Designing a minibinder against a phage terminase small subunit

The target is a terminase small subunit, a DNA-packaging protein, from an unclassified Caudoviricetes phage. The binding site spans two helical stretches and the loop between them.

Target sequence: MKIHSTVENARKRRATYAKRMHDLVAAASSEGVLKTGVRIYEQMAETRWKIDAIDYVLAGFEDGVDAGAFLAVLAGVRRDLIAKGAHPTGGMRAEPDAYWHELGKMERDMQLAEKEAQNTLRKEQVSESLRG

Starting binder, 66 residues: MPDYSGLSDDEIFDRFVDLLIAGDYPALTEDLIRAYFAYSARRHGFPEKDVDEVTRRFLAVVARMQ

The two are predicted to dock like this:
Amino acid sequence: MKIHSTVENARKRRATYAKRMHDLVAAASSEGVLKTGVRIYEQMAETRWKIDAIDYVLAGFEDGVDAGAFLAVLAGVRRDLIAKGAHPTGGMRAEPDAYWHELGKMERDMQLAEKEAQNTLRKEQVSESLRG
Amino acid sequence: MPDYSGLSDDEIFDRFVDLLIAGDYPALTEDLIRAYFAYSARRHGFPEKDVDEVTRRFLAVVARMQ
């Protein structure tokens, strides 16, 4: 079952976050940094945690993407985070929430890709039977 | 002042950004962070006396990144 688009989408988001990091560092170097400072630094940390979530999940793969293996890696990451007490905080801490939100994006993308692939297979099986 | 004399201002900026994107925290030393904000002070005109304070604040942010 072909799930390449979910991995590609995650890589595209990582590139967007890398560009965002560049823009945040450029903003942090402006003469207003001390006056605005804490917000820009918090956005850097949030962005870094999003990149970390993608890198951690994608590092768990060998060549060839299988939806079941991908979802198993995500489940393992979530269990490990919970066991360490790093759970979603409902907005109290932006960085853990950003990490969990990124995990959720990758999970939803893979679940949708798997469902679409299953639906396509069923349609092909029905068409084959009617020809038959 | 840490010796980054082999790096231009643009090279200091690029190295700092690349290390943040990579999450290479051992390479994000206090000396590099201070060099970046010293460059920023020269280019953007905030007081050089504030460089140590900004460096200290950013080190706390690096701890939050980990």

All structures and binding effects described here come from prediction, not from experiment. Target residues are always labelled as such; all others belong to the binder.

Initially, the binder's first helix lays Phe13, Phe16, Val17, Leu20 and Ile21 over a largely nonpolar patch around target Met21 and Val25. Its second helix hydrogen-bonds to the backbone of target Val25 and Ser29, and its third reaches from target Leu34 to target Trp49. Each mutant is made from, and compared with, the best design so far, called the baseline.

V61L+M65L is a poorer predicted binder. In the third helix, position 61 trades target Tyr41 for target Ala45. Position 65 loses target Met44 and packs against target Trp49 instead of forming a backbone hydrogen bond with it. Branched leucine may fit there less easily than flexible methionine.

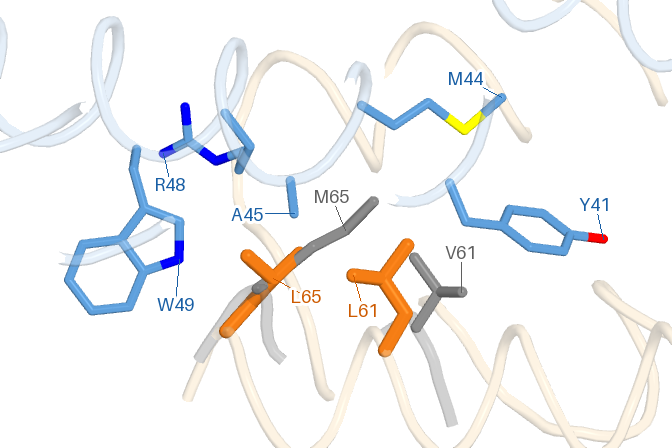
V61L+M65L beside target Tyr41, Met44, Ala45 and Trp49, with old side chains gray, new ones orange and target residues blue. In every panel, a dashed line is a polar contact in that particular model; the text goes by what most predictions agree on, which may be fewer bonds.

With H44K+M65L, computed binding goes down. Lys44, in the second helix, lacks histidine's hydrogen bond to the backbone of target Ser29, and Leu65 again loses target Met44. New contacts elsewhere do not compensate. Suspicion falls on the shared M65L, though neither mutant isolates it.

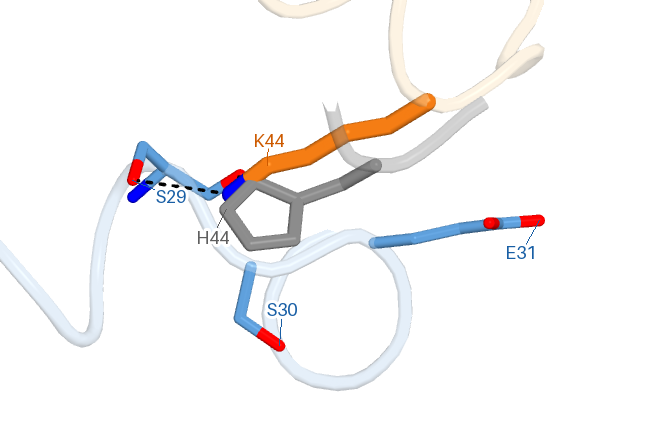
H44K beside target Ser29, Ser30 and Glu31.

V17Y+Y25Q brings a large predicted loss, and the binder cannot be placed reliably. In the baseline, Val17 sits against target His22 and Val25, while loop residue Tyr25 hydrogen-bonds to target Arg48. Tyrosine may be too bulky for valine's space.

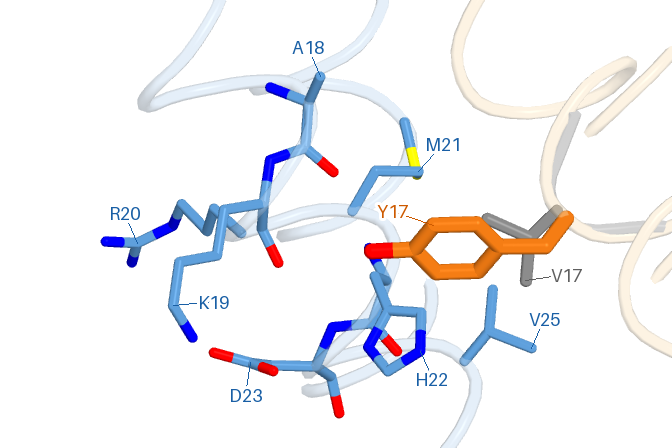
V17Y overlaid on the baseline pose, near target His22 and Val25.

For F13Y+F58P, the predicted effect is strongly negative, with no dependable binding arrangement. Phe13 normally covers target His22, Val25 and Ala26, and Phe58 meets target Tyr41 and Met44. Proline removes an aromatic ring and probably distorts the third helix, obscuring any effect of the added hydroxyl at 13.

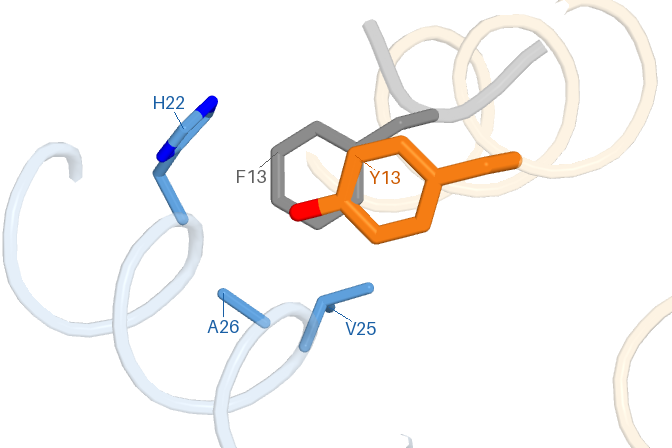
F13Y beside target His22, Val25 and Ala26.

V17H+Q66M is a far poorer predicted binder whose placement is uncertain. Terminal Gln66 has no consistent contact to lose, so the likelier cause is larger, more polar histidine replacing Val17 against target His22 and Val25.

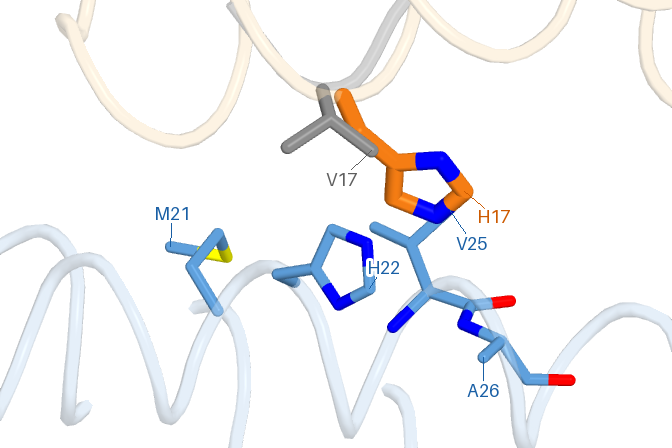
V17H overlaid on the baseline pose, near target His22 and Val25.

Y25I+F37T leaves computed binding about level and is not kept. Ile25 still rests against target Arg48 without tyrosine's hydrogen bond, and Thr37, in the second helix, gives up only glancing contacts with target Ala28 and Tyr41. Neither lost interaction seems essential.

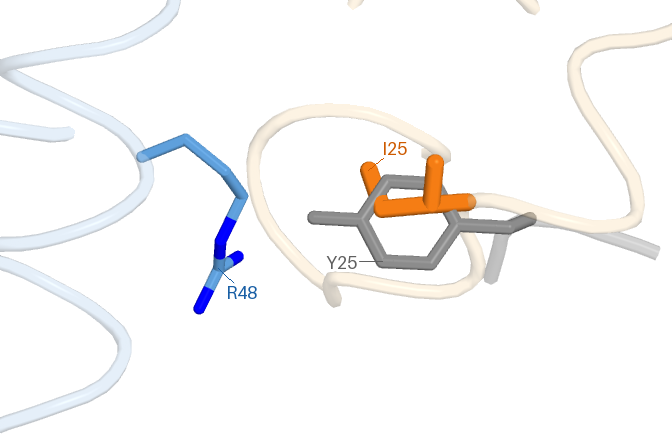
Y25I beside target Arg48.

Y36L+H44L sends computed binding sharply down, leaving no trustworthy pose. Tyr36 and His44 hydrogen-bond to the backbone of target Val25 and Ser29, respectively. Leucine side chains cannot do this, so the second helix plausibly loses its anchoring.

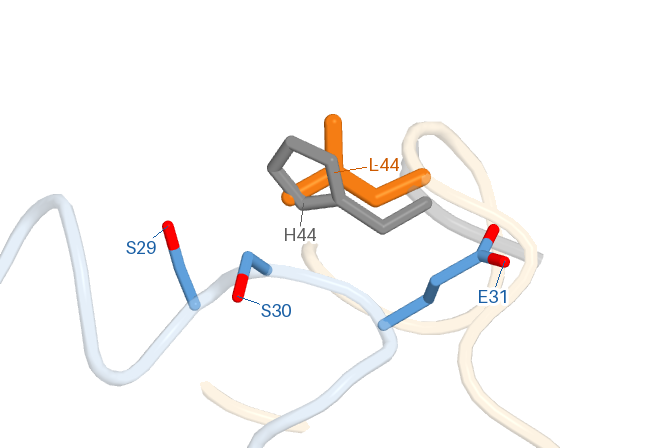
H44L overlaid on the baseline pose, near target Ser29, Ser30 and Glu31.

F37Q+V54K brings a large predicted gain and becomes the baseline. Gln37 hydrogen-bonds to target Ser29, where phenylalanine offered only marginal contacts. In the third helix, Val54 leaned on target Leu34; Lys54 instead hydrogen-bonds to target Thr36 and the backbone of target Ala28 and Glu31. Its long, amine-tipped chain seems well suited to carbonyl oxygens exposed where a helix ends. Phe46 and Asp50 also gain contacts with the target loop, while Tyr36 and His44 lose their hydrogen bonds.

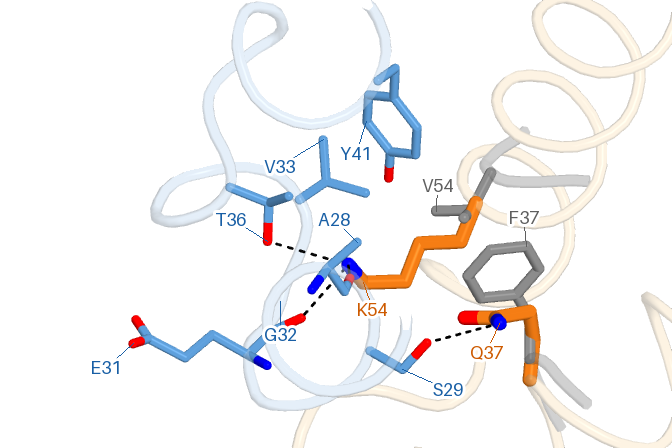
F37Q+V54K beside target Ala28, Ser29, Glu31 and Thr36.

The predicted effect of Y25N+R64K is negative. Asn25 loses an already faint contact with target Arg48. Lys64, late in the third helix, reaches target Ala45 and Trp49 but forfeits arginine's salt bridge to target Glu95, and Leu20 leaves target Met21. Keeping the charge may not replace arginine's reach.

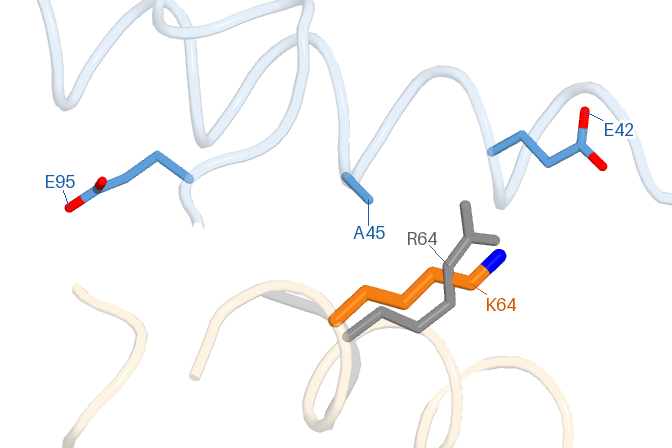
R64K beside target Glu42, Ala45 and Glu95.

F16Y+R57T gives a predicted loss. Tyr16 touches target Val25 as phenylalanine does. Thr57, in the third helix, keeps contact with target Tyr41 but loses arginine's hydrogen bond to the backbone of target Thr36, probably because it is too short. Gln37 also loses its hydrogen bond.

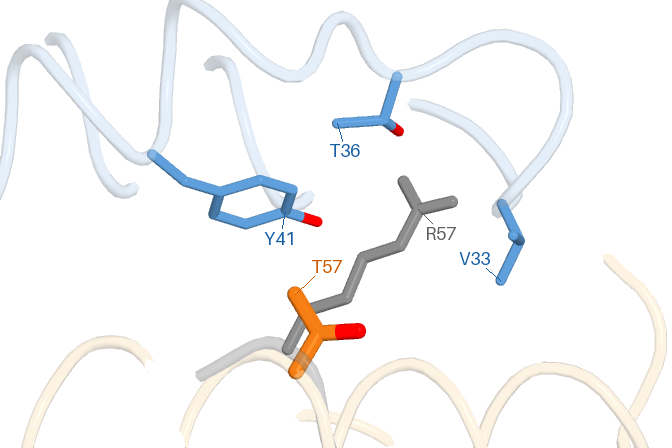
R57T beside target Val33, Thr36 and Tyr41.

For H44N+F46W, the predicted effect is roughly neutral, so the baseline stays. Asn44 retains contact with target Ser30, loop residue Trp46 retains target Glu31 and Gly32, and both add hydrogen bonds to the backbone of target Ser29. Contacts lost by Gln37 and Val61 may offset these additions.

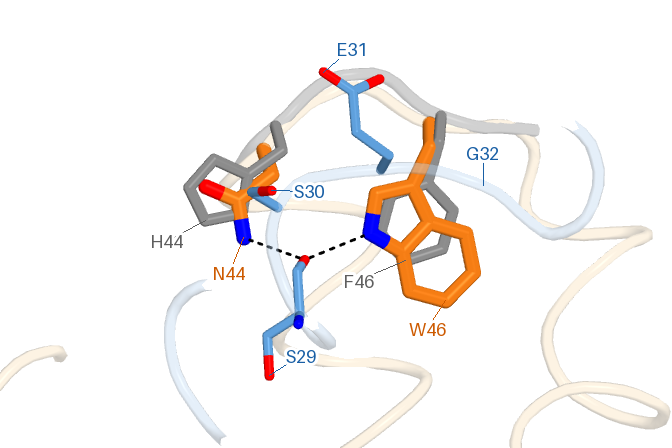
H44N+F46W beside target Ser29, Ser30, Glu31 and Gly32.

I21E+H44F is a much poorer predicted binder, with no reliable placement. Ile21 normally nestles against target Ala18 and Met21, where burying glutamate's charge would probably be costly. Phe44 also removes histidine's polar groups beside target Ser30 and may contribute.

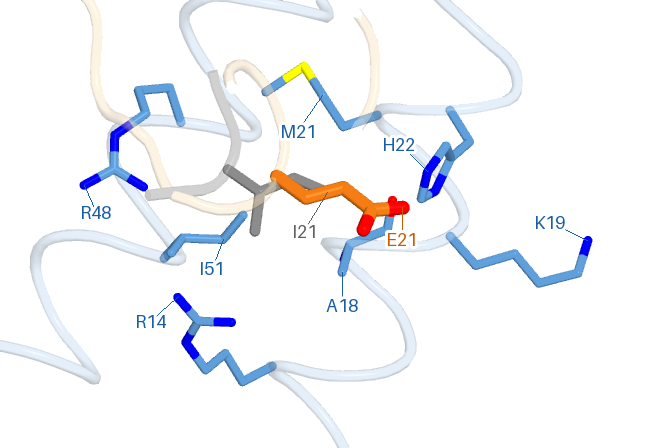
I21E overlaid on the baseline pose, near target Ala18, Met21 and Arg48.

Computed binding goes far down with K54M+R64K. Met54 lies against target Val33 and Leu34 but makes none of lysine's three hydrogen bonds, and Phe46 leaves target Glu31 and Gly32. Lys64 again loses the salt bridge. This drop exceeds that of the earlier R64K mutant, suggesting that position 54 needs the amine as well as the length.

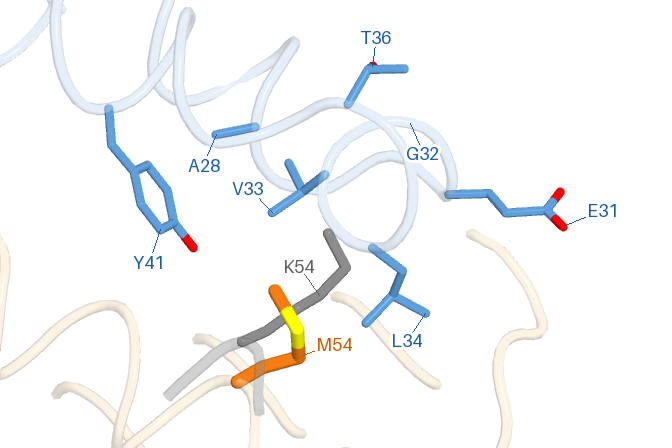
K54M beside target Ala28, Glu31, Val33, Leu34 and Thr36.

F16M+V61L is a better predicted binder, and both substitutions join the baseline. Met16 only grazes target Val25, which phenylalanine packed against. Leu61 keeps valine's contacts with target Tyr41 and Ala45 and adds target Met44, plausibly filling this nonpolar surface better. Tyr36 now hydrogen-bonds to the backbone of target Val25 and Ser29, and Gln37 switches to target Tyr41, though Asp50 and Lys54 each lose a hydrogen bond. V61L earlier accompanied a predicted loss, so its partner substitution or the surrounding sequence seems to matter.

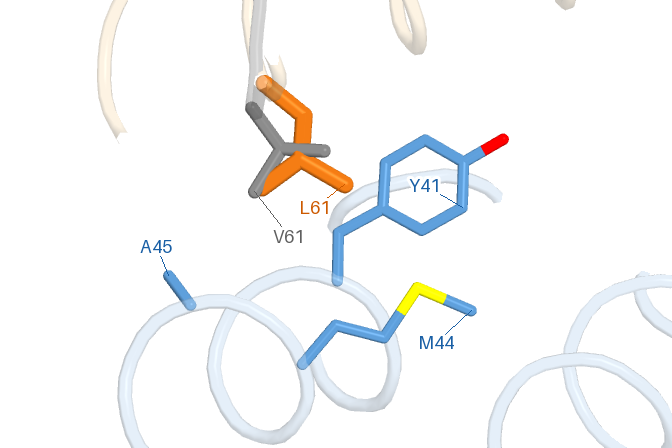
V61L beside target Tyr41, Met44 and Ala45.

H44V+D50N produces a large predicted loss. Val44 extends histidine's contact with target Ser30 to both neighbouring residues, whereas Asn50, in the third helix, leaves target Val33 and merely brushes target Leu34. The binder shifts, breaking Ser40's hydrogen bond to target Ser29 and the contacts of Ile21 and Tyr25 with target Arg48. Extra local contact can thus accompany a worse overall fit.

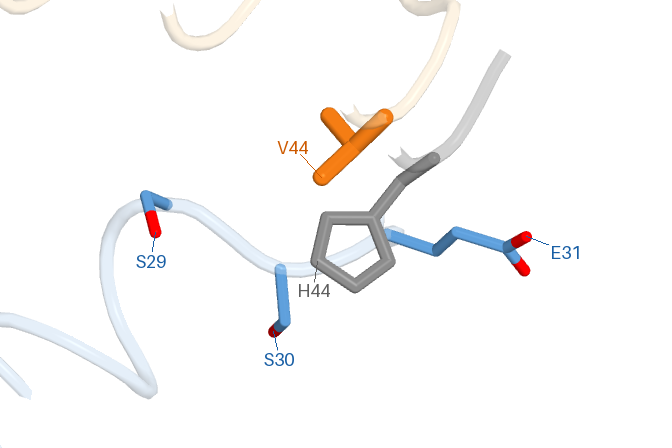
H44V beside target Ser29, Ser30 and Glu31.

The predicted effect of I21W+R57N is strongly negative, and the pose is unresolved. Tryptophan probably crowds Ile21's place against target Ala18 and Met21, while asparagine may be too short to reproduce Arg57's hydrogen bonds to the backbone of target Val33 and Thr36.

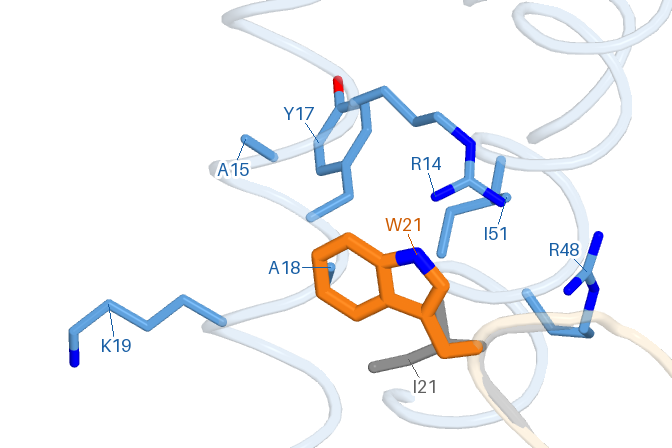
I21W overlaid on the baseline pose, near target Arg14, Ala18 and Arg48.

With M16S+V17L, computed binding goes steeply down and no convincing pose emerges. Met16 hardly contacts target Val25, but serine could weaken the binder's own helix. Leucine preserves Val17's nonpolar character yet may not fit against target His22 and Val25, consistent with the other larger replacements there.

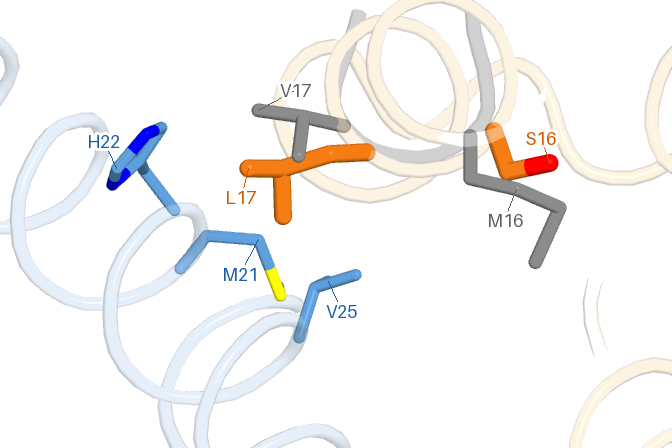
M16S+V17L overlaid on the baseline pose, near target Met21, His22 and Val25.

The best design overall carries F16M+F37Q+V54K+V61L. It is a far better predicted binder than the start, with a confidently modelled interface.

Final sequence: MPDYSGLSDDEIFDRMVDLLIAGDYPALTEDLIRAYQAYSARRHGFPEKDVDEKTRRFLALVARMQ

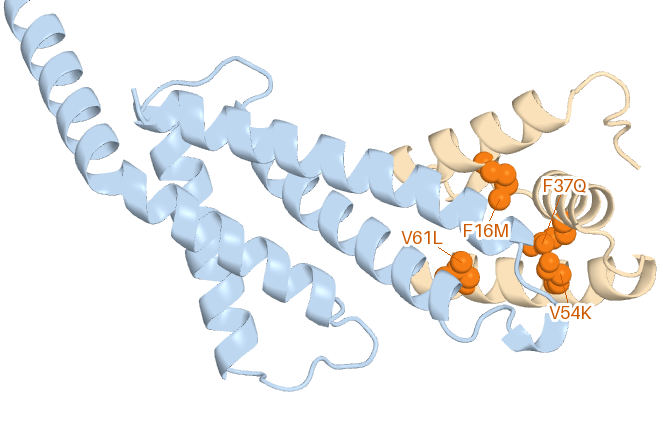
The final complex, with the target pale blue, the binder pale orange and the substituted side chains as orange spheres.

Because substitutions come in pairs, the preferences of individual positions remain inferences. The predictions favor nonpolar side chains against the target helices: Phe13, Val17, Leu20 and Ile21 around target Met21 and Val25, and Phe58, Leu61 and Met65 along the stretch from target Tyr41 to Arg48. Between these patches they favor hydrogen-bond donors, notably long Lys54 and Arg57 reaching the target loop's backbone, supported by Tyr36, Gln37 and Ser40. Arginine appears preferable at 64, where it pairs with a target glutamate.

The predictions tolerate some change at 25 and 46, and asparagine at 44. They disfavor designs with extra bulk or charge at 17 or 21, proline at 58, leucine at 65, shorter side chains at 57, or nonpolar ones at 44 or 54.